Tuning a minibinder against an EVE domain protein

The target, an EVE domain-containing protein from Actinomycetes: MESYLLVVGDREALGWILTERRTAFPSAGRSEVAALRPGDELFLYTTRGCFKNPTRDRGRIIGIATAAGPVTPLDEPARFGDRTFPVGCRLDLGDVAPFGRGLELAPLVPRLSAFDGAGDAWSIRLRRPLVHLPDADADRIRARLDDVTGPGNLGEYTRWYAASSTR

The starting binder, 73 residues long: MFFGEIDVDDEEDREYLRDLAREFLRYAKKNGLSMERIFETLAEFLEILADDDEEARRRIYEIFKEELRKEYF

Predicted complex (target, then binder):
């Protein structure tokens, strides 16, 4: 079992993920996507721009999901904006934090080895669909998420997604 | 899941690449990182930014090499 940040930069895509209980990727060819296995943990990370307020918002980890199956081609590629996501997998979703209450990533970075060795350039590593987390990093994040996650919050993230929008 | 791709023909993206390299190289110099560690880290950045697009990889690498030259030579 490995742990990753699942990097989500678009609120419509986040709504799709949480409503449809799936994720999708732009390519199967990136090594981190190819390494993903059923049972792996995906820490749901929303980027600073995910909710279209990048000057005031922060990148946040809102909860944990588990890959419920292998990454395979989707019958219908997911589309958000001008981007297409032809492969994906099912997810088992845990609880999420209330909107705006997720765990900010930037203050944690000095304590996370996944971001070591790059100084202030650490955020380049978030330009991947999945960011591998060593076990110690995952443990630190999970402990803090337990304090802020709870039932009943998923609907706060789905208002920008409507099932017909995928048409 | 949603990533802005680097467009090596776009001046804002080229300046982002220069700033990225400068920021890392100044950190590397301040902290005495070996040249081996510097090249390993720049190769990681290149893999993230270009993936399997060889023309983008070559052009980004030239930008990184120029910033390395400015900082160390």
């Amino acid at each position: 079992m490995e742990s990753y940040l699942l990097v989500v930069g678009d609120r419509e895509a986040l709504g799709w993920i949480l409503t449809e209980r799936r994720t999708a990727f732009p390519s199967a060819g990136r090594s981190e996507v190819a390494a993903l296995r059923p049972g792996d943990e995906l820490f749901l990370y929303t980027t600073r721009g995910c909710f279209k307020n990048p000057t005031r918002d922060r990148g946040r980890i809102i909860g944990i999901a588990t890959a419920a199956g292998p990454v395979t081609p989707l019958d219908e590629p997911a589309r958000f904006g001008d981007r297409t996501f032809p492969v994906g997998c099912r997810l088992d979703l845990g609880d999420v934090a209330p909107f705006g209450r997720g765990l900010e990533l930037a203050p944690l970075v000095p304590r996370l080895s996944a971001f070591d060795g790059a100084g202030d350039a650490w955020s380049i590593r978030l330009r991947r669909p999945l960011v591998h987390l060593p076990d110690a990093d995952a443990d630190r994040i999970r402990a803090r998420l337990d304090d802020v996650t709870g039932p009943g919050n998923l609907g706060e993230y789905t208002r920008w997604y409507a099932a017909s929008s995928t048409r | 899941m949603f990533f802005g791709e680097i467009d090596v023909d776009d001046e804002e993206d080229r300046e982002y690449l220069r700033d990225l390299a400068r920021e890392f190289l100044r950190y590397a110099k301040k902290n005495g990182l070996s040249m081996e560690r510097i090249f390993e880290t720049l190769a990681e950045f290149l893999e993230i930014l270009a993936d399997d697009d060889e023309e983008a990889r070559r052009r980004i690498y030239e930008i990184f090499k120029e910033e390395l030259r400015k900082e160390y030579f």

The binder's N-terminal loop reaches target Val7, Trp16, Phe80 and Arg83. Its first two helices lie against the target's stretch from Gly117 to Arg128, with target Arg30 alongside. None of these binders has been made or tested; all structures and outcomes are computed. Every swap is in the binder, and each variant is compared with the working design, the best so far.

Problem: What is the predicted verdict on p.Glu23Ala?

Solution: Beneficial. In the first helix, Glu23 only grazes target Asp120 and Ala121, whereas alanine nestles against both. Removing a negative charge beside the aspartate probably helps. This becomes the working design.

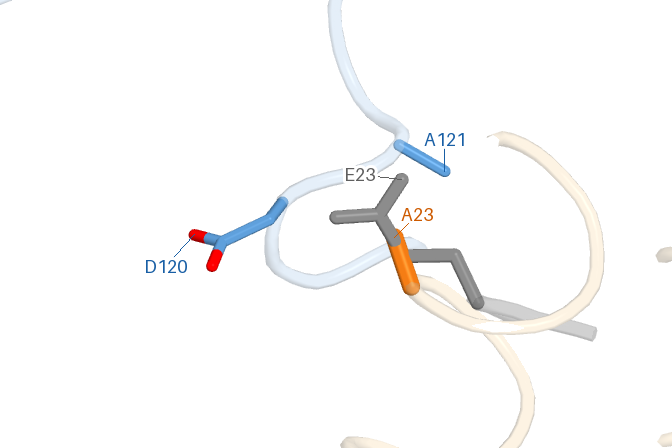
Swap p.Glu23Ala beside target Asp120 and Ala121, with the old side chain gray, the new one orange and target residues blue. Here and below, any dashes link polar atoms that lie close in one sampled model; the text goes by what most predictions agree on, which may be fewer bonds.

Problem: Is the variant with p.Glu5Gln and p.Glu44Gln worth pursuing for binding?

Solution: No, it is predicted to bind far worse. Position 5 still skims target Arg83 and Arg127, but second-helix position 44 loses its salt bridge to target Arg125, and binder Ile48 loses that arginine too. Shedding two acids near so many arginines may be costly.

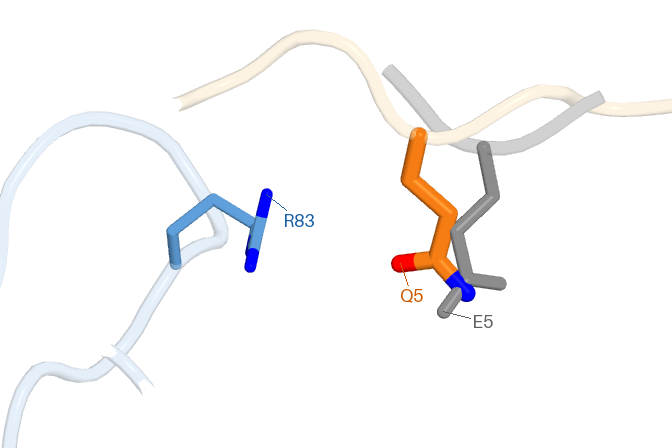
Swap p.Glu5Gln near target Arg83.

Problem: Should I expect p.Gly4Asp, p.Ala23Leu and p.Ile48Trp to leave binding intact, or change it?

Solution: Expect a large change for the worse, with no reliable placement of the binder. Previously, Gly4 hydrogen-bonds through its backbone to target Arg127, Ala23 meets target Asp120, and Ile48 rests among target arginines. All three grow, so crowding is plausible.

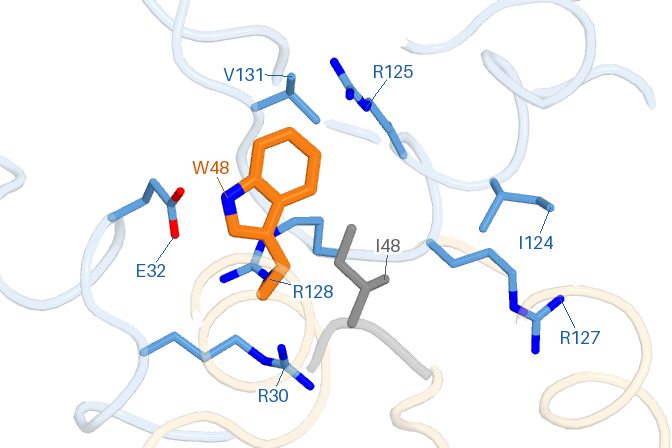
Swap p.Ile48Trp among target Arg30, Ile124, Arg125, Arg127 and Arg128.

Problem: Would weaker binding be expected with p.Phe24Arg and p.Phe45Leu?

Solution: Yes, much weaker binding is predicted, and the complex becomes uncertain. Both phenylalanines cover target Ala118, with Phe45 also reaching target Ala121 and Ile124. A charge and a smaller side chain probably cover this nonpolar patch poorly.

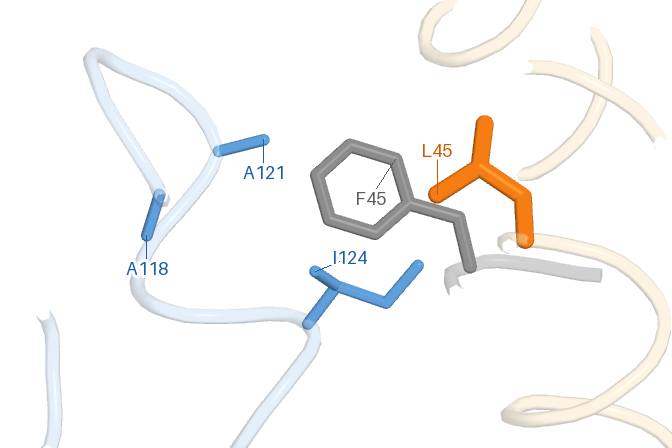
Swap p.Phe45Leu by target Ala118, Ala121 and Ile124.

Problem: Do p.Glu5Ile and p.Phe24Val hurt predicted binding?

Solution: Yes, badly. Ile5 gives up glutamate's faint contacts, and Val24 seems too short to reach target Ala118. Binder Met1 also loses its backbone hydrogen bond to target Val7 and its packing against target Ile17 and Ala24.

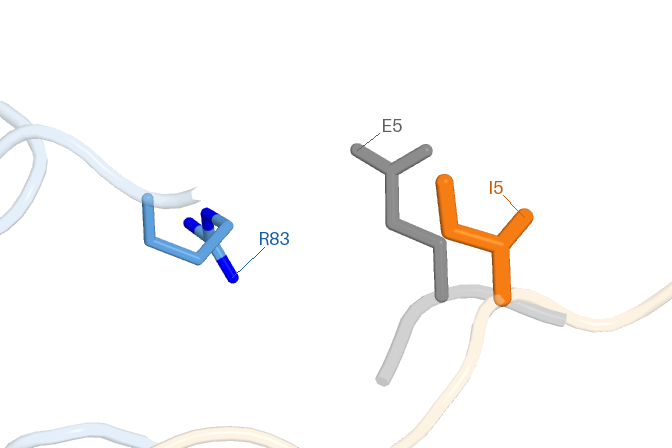
Swap p.Glu5Ile near target Arg83.

Problem: Are p.Phe2Trp, p.Tyr27Arg and p.Leu49Tyr predicted to strengthen or weaken binding?

Solution: To weaken it greatly, leaving no trustworthy binding arrangement. In the working design, Phe2 brushes target Val7, Tyr27 lies over the target's Gly117 to Gly119 loop, and Leu49 meets target Ile124. Added bulk or the lost ring at 27 could be responsible.

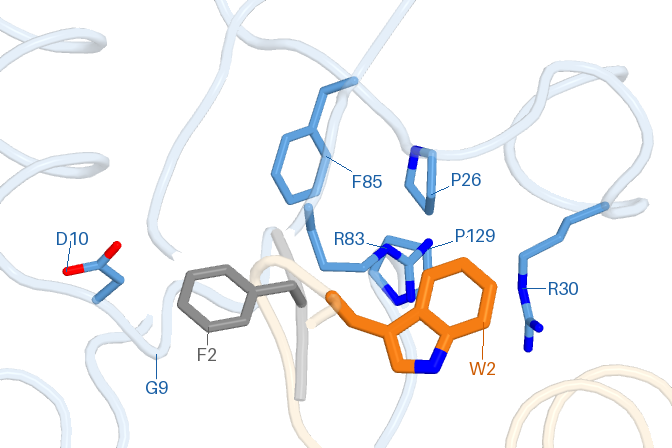
Swap p.Phe2Trp amid target Gly9, Pro26, Arg83 and Phe85.

Problem: What is the predicted verdict on p.Leu20Ile with p.Glu44Asp?

Solution: Neutral, so the working design stays. In the first helix, Ile20 keeps leucine's contacts with target Ala121 and Ile124. The shorter Asp44 loses the salt bridge to target Arg125, suggesting that the bridge is dispensable here, though retaining the charge may matter.

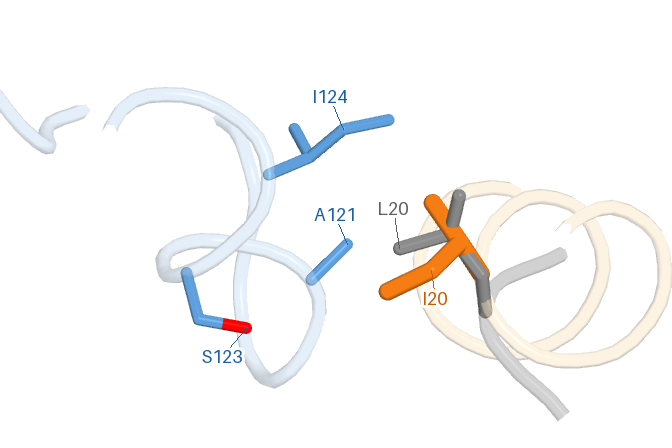
Swap p.Leu20Ile by target Ala121, Ser123 and Ile124.

Problem: Is the variant with p.Phe2Tyr and p.Phe3Asp worth pursuing for binding?

Solution: Yes, it is predicted to bind better. Where Phe2 makes only glancing contacts, Tyr2 settles against target Val7, Arg127 and Arg128. Asp3 keeps the backbone hydrogen bond to target Arg83 and adds packing with it and target Pro26 and Phe85. A hydroxyl and an acid plausibly suit these basic surroundings. Both swaps carry forward.

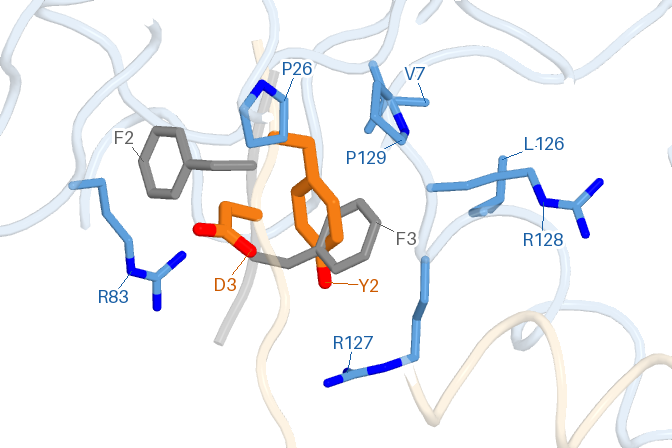
Swaps p.Phe2Tyr and p.Phe3Asp near target Val7, Pro26, Arg83, Arg127 and Arg128.

Problem: Should I expect p.Tyr16Phe, p.Phe24Met and p.Asp51Lys to leave binding intact, or change it?

Solution: Expect it to worsen sharply. The binder shifts, and first-helix Phe16 adds target Ser123 and Ile124 to its contact with Arg127. However, Met24 loses target Ala118, and Lys51 loses aspartate's light touch on target Arg30, perhaps through repulsion. Binder Asp3's backbone bond moves from target Arg83 to Arg30.

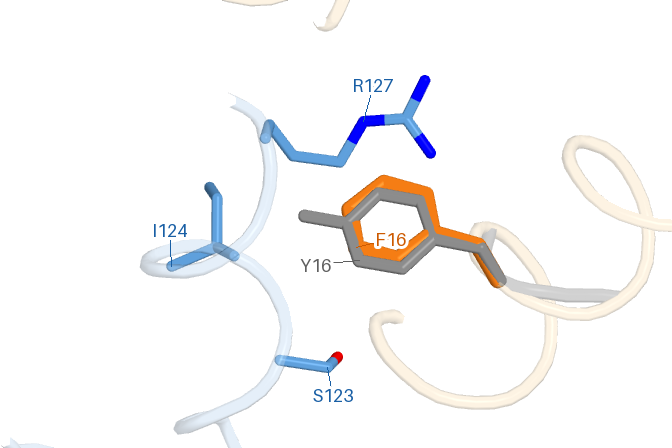
Swap p.Tyr16Phe by target Ser123, Ile124 and Arg127, with the old binder laid onto the new pose.

Problem: Would weaker binding be expected with p.Leu20Ala, p.Ala21Met and p.Asp52Glu?

Solution: No, better binding is predicted. Ala20 keeps target Ile124 but releases Ala121, while positions 21 and 52 make no lasting target contact before or after. Elsewhere, binder Asp3 trades its backbone bond to target Arg83 for a salt bridge, and binder Glu5 gains one there too. The interface may be resettling, though no single swap can take credit. All three join the working design.

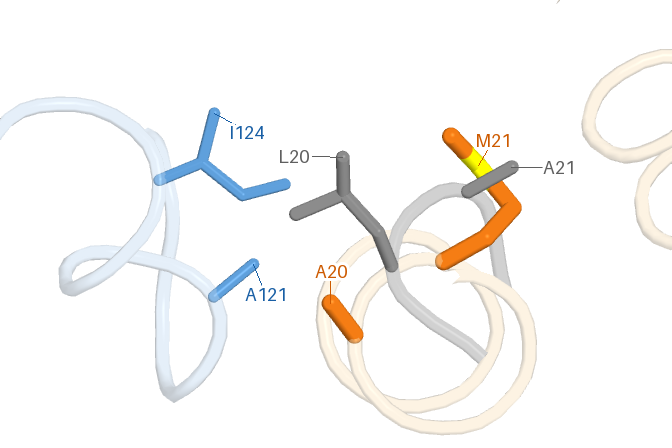
Swaps p.Leu20Ala and p.Ala21Met, with target Ala121 and Ile124.

Problem: Does p.Thr41Ile hurt predicted binding?

Solution: No, it is essentially unchanged. On the second helix, threonine grazes target Gly117, and isoleucine adds only a brush with target Arg125, apparently too little to matter. Thr41 stays.

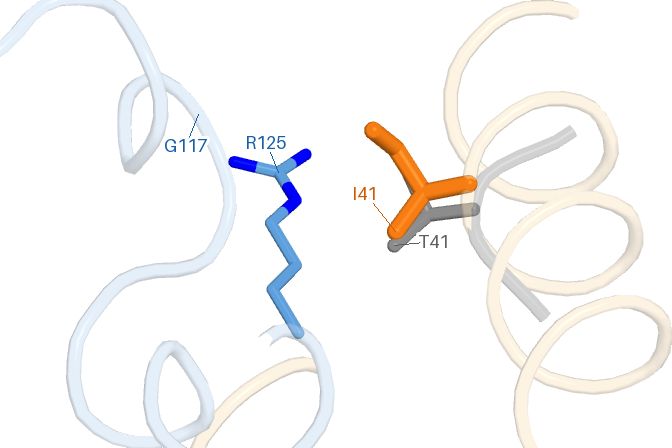
Swap p.Thr41Ile near target Gly117 and Arg125.

Problem: Is p.Leu49Met predicted to strengthen or weaken binding?

Solution: To weaken it. Second-helix Leu49 touches target Ile124 and Arg127, while methionine keeps only Ile124. Binder Asp51 also loses its packing and salt bridge with target Arg30. Branched leucine may brace this corner better than flexible methionine.

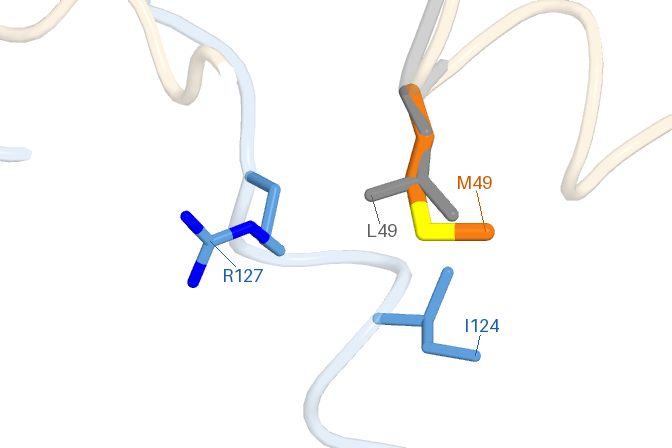
Swap p.Leu49Met by target Ile124 and Arg127.

Problem: What is the predicted verdict on p.Glu5Thr?

Solution: Neutral, and it is not kept. Threonine gives up the salt bridge to target Arg83 and a backbone bond to target Arg127, and binder Ile6 loses Arg127 as well. Binder Ile48 gains packing on target Ile124, which may compensate.

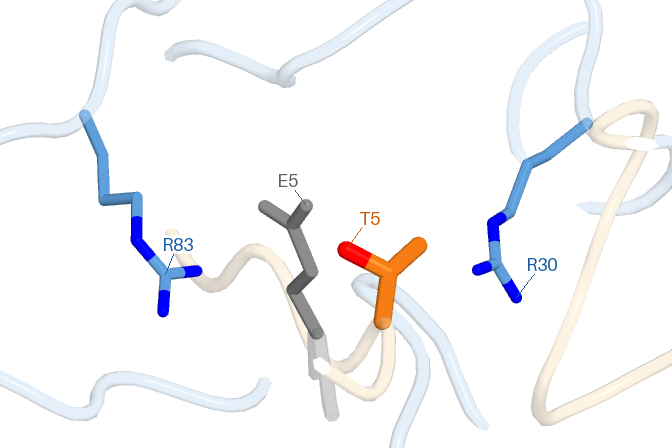
Swap p.Glu5Thr near target Arg30 and Arg83.

Problem: Is p.Glu5Thr together with p.Glu40Ala worth pursuing for binding?

Solution: Not for binding, which is predicted to stay about the same. Thr5 brings much the same losses and gain as before. Second-helix position 40 has no stable target contact as either residue, consistent with its adding little.

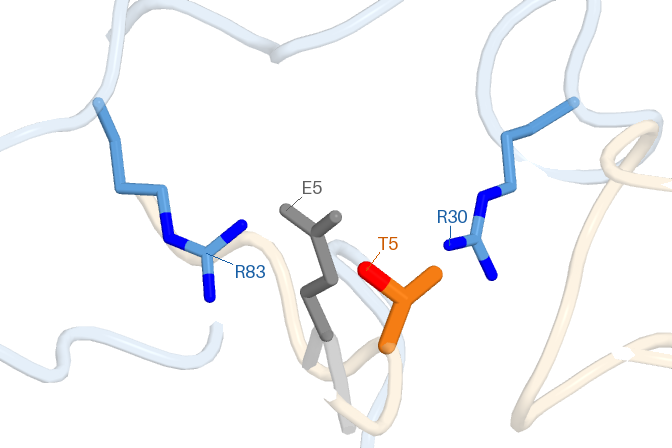
Swap p.Glu5Thr in the double variant, near target Arg30 and Arg83.

Problem: Should I expect p.Glu44Arg and p.Phe45Trp to leave binding intact, or change it?

Solution: Expect a steep decline, with no dependable docked structure. Arginine replaces target Arg125's salt-bridge partner with a like charge, and tryptophan may be too large where Phe45 meets target Ala118, Ala121 and Ile124. Either could be the cause.

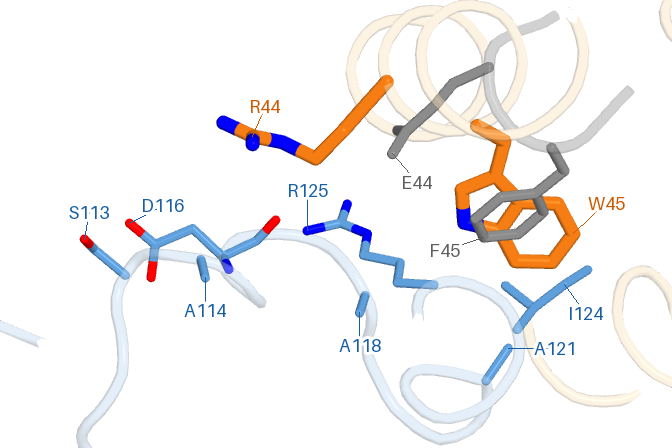
Swaps p.Phe45Trp and p.Glu44Arg by target Ala118, Ala121, Ile124 and Arg125.

Problem: Would weaker binding be expected with p.Ile48Met?

Solution: Yes, far weaker binding is predicted. Methionine keeps target Arg125 and Arg128 but loses Arg127. Binder Phe45 lets go of target Ala121, and binder Asp51 stops packing against target Arg30, despite new hydrogen bonds elsewhere. Isoleucine's compact, branched shape probably helps seat the second helix.

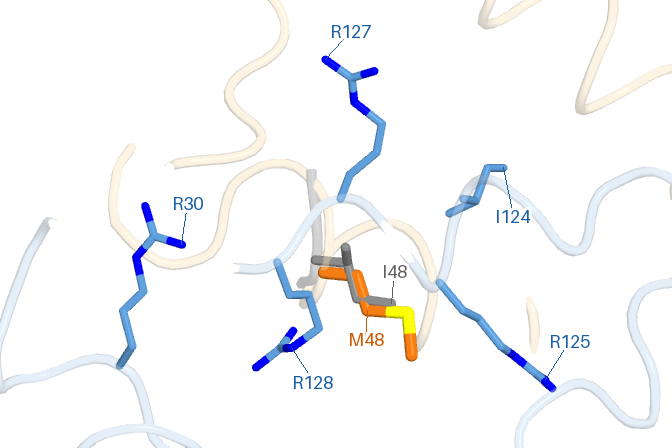
Swap p.Ile48Met among target Arg30, Ile124, Arg125, Arg127 and Arg128.

Problem: Do p.Tyr2Val, p.Phe24Gln and p.Asp51Gln hurt predicted binding?

Solution: Yes, severely, and no convincing complex emerges. They remove the ring against target Val7, Gly9, Thr47 and Arg127, the ring on target Ala118, and the acid paired with target Arg30. Their individual costs cannot be separated.

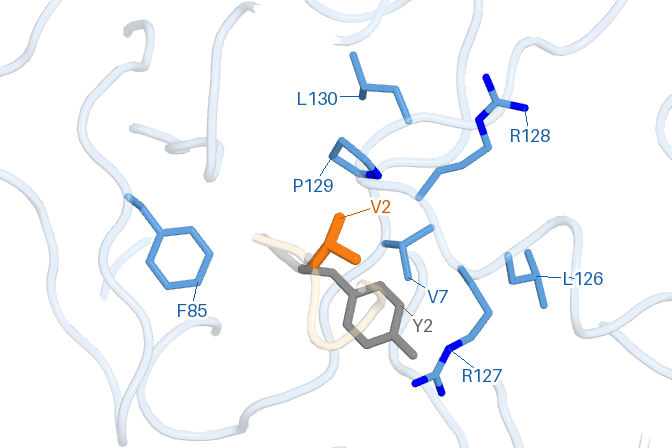
Swap p.Tyr2Val near target Val7, Phe85, Arg127 and Arg128.

The best design overall carries p.Phe2Tyr, p.Phe3Asp, p.Leu20Ala, p.Ala21Met, p.Glu23Ala and p.Asp52Glu. It is predicted to bind far better than the starting binder, with a confidently modelled interface.

Its sequence: MYDGEIDVDDEEDREYLRDAMRAFLRYAKKNGLSMERIFETLAEFLEILADEDEEARRRIYEIFKEELRKEYF

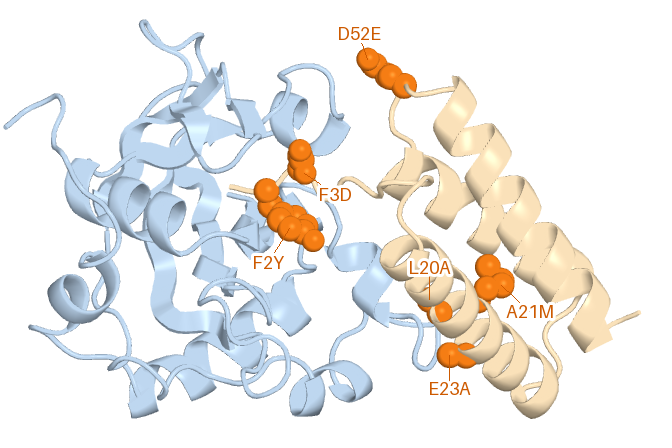
The final complex, with the target pale blue, the binder pale orange and side chains that differ from the start as orange spheres.

So what does this target want? The predictions favor an N-terminal loop with Met1 tucked against target Trp16, Ile17, Phe80 and Phe85, followed by Tyr2, an acidic Asp3 facing target Arg83, and Gly4 bonding to target Arg127. On the helices, they favor small alanines at 20 and 23, with aromatic Phe24, Tyr27 and Phe45 covering the target's Gly117 to Ile124 patch. Branched Ile48 and Leu49 have the most direct support, since methionine at either position alone weakens predicted binding.

Acids at binder positions 44 and 51 complement target Arg125 and Arg30, though not every salt bridge is needed: Asp44 and Thr5 appear in neutral variants. The predictions argue against replacing Phe24, putting positive charges opposite target arginines, or enlarging positions 45 and 48 to tryptophan, although those warnings all rest on combined swaps.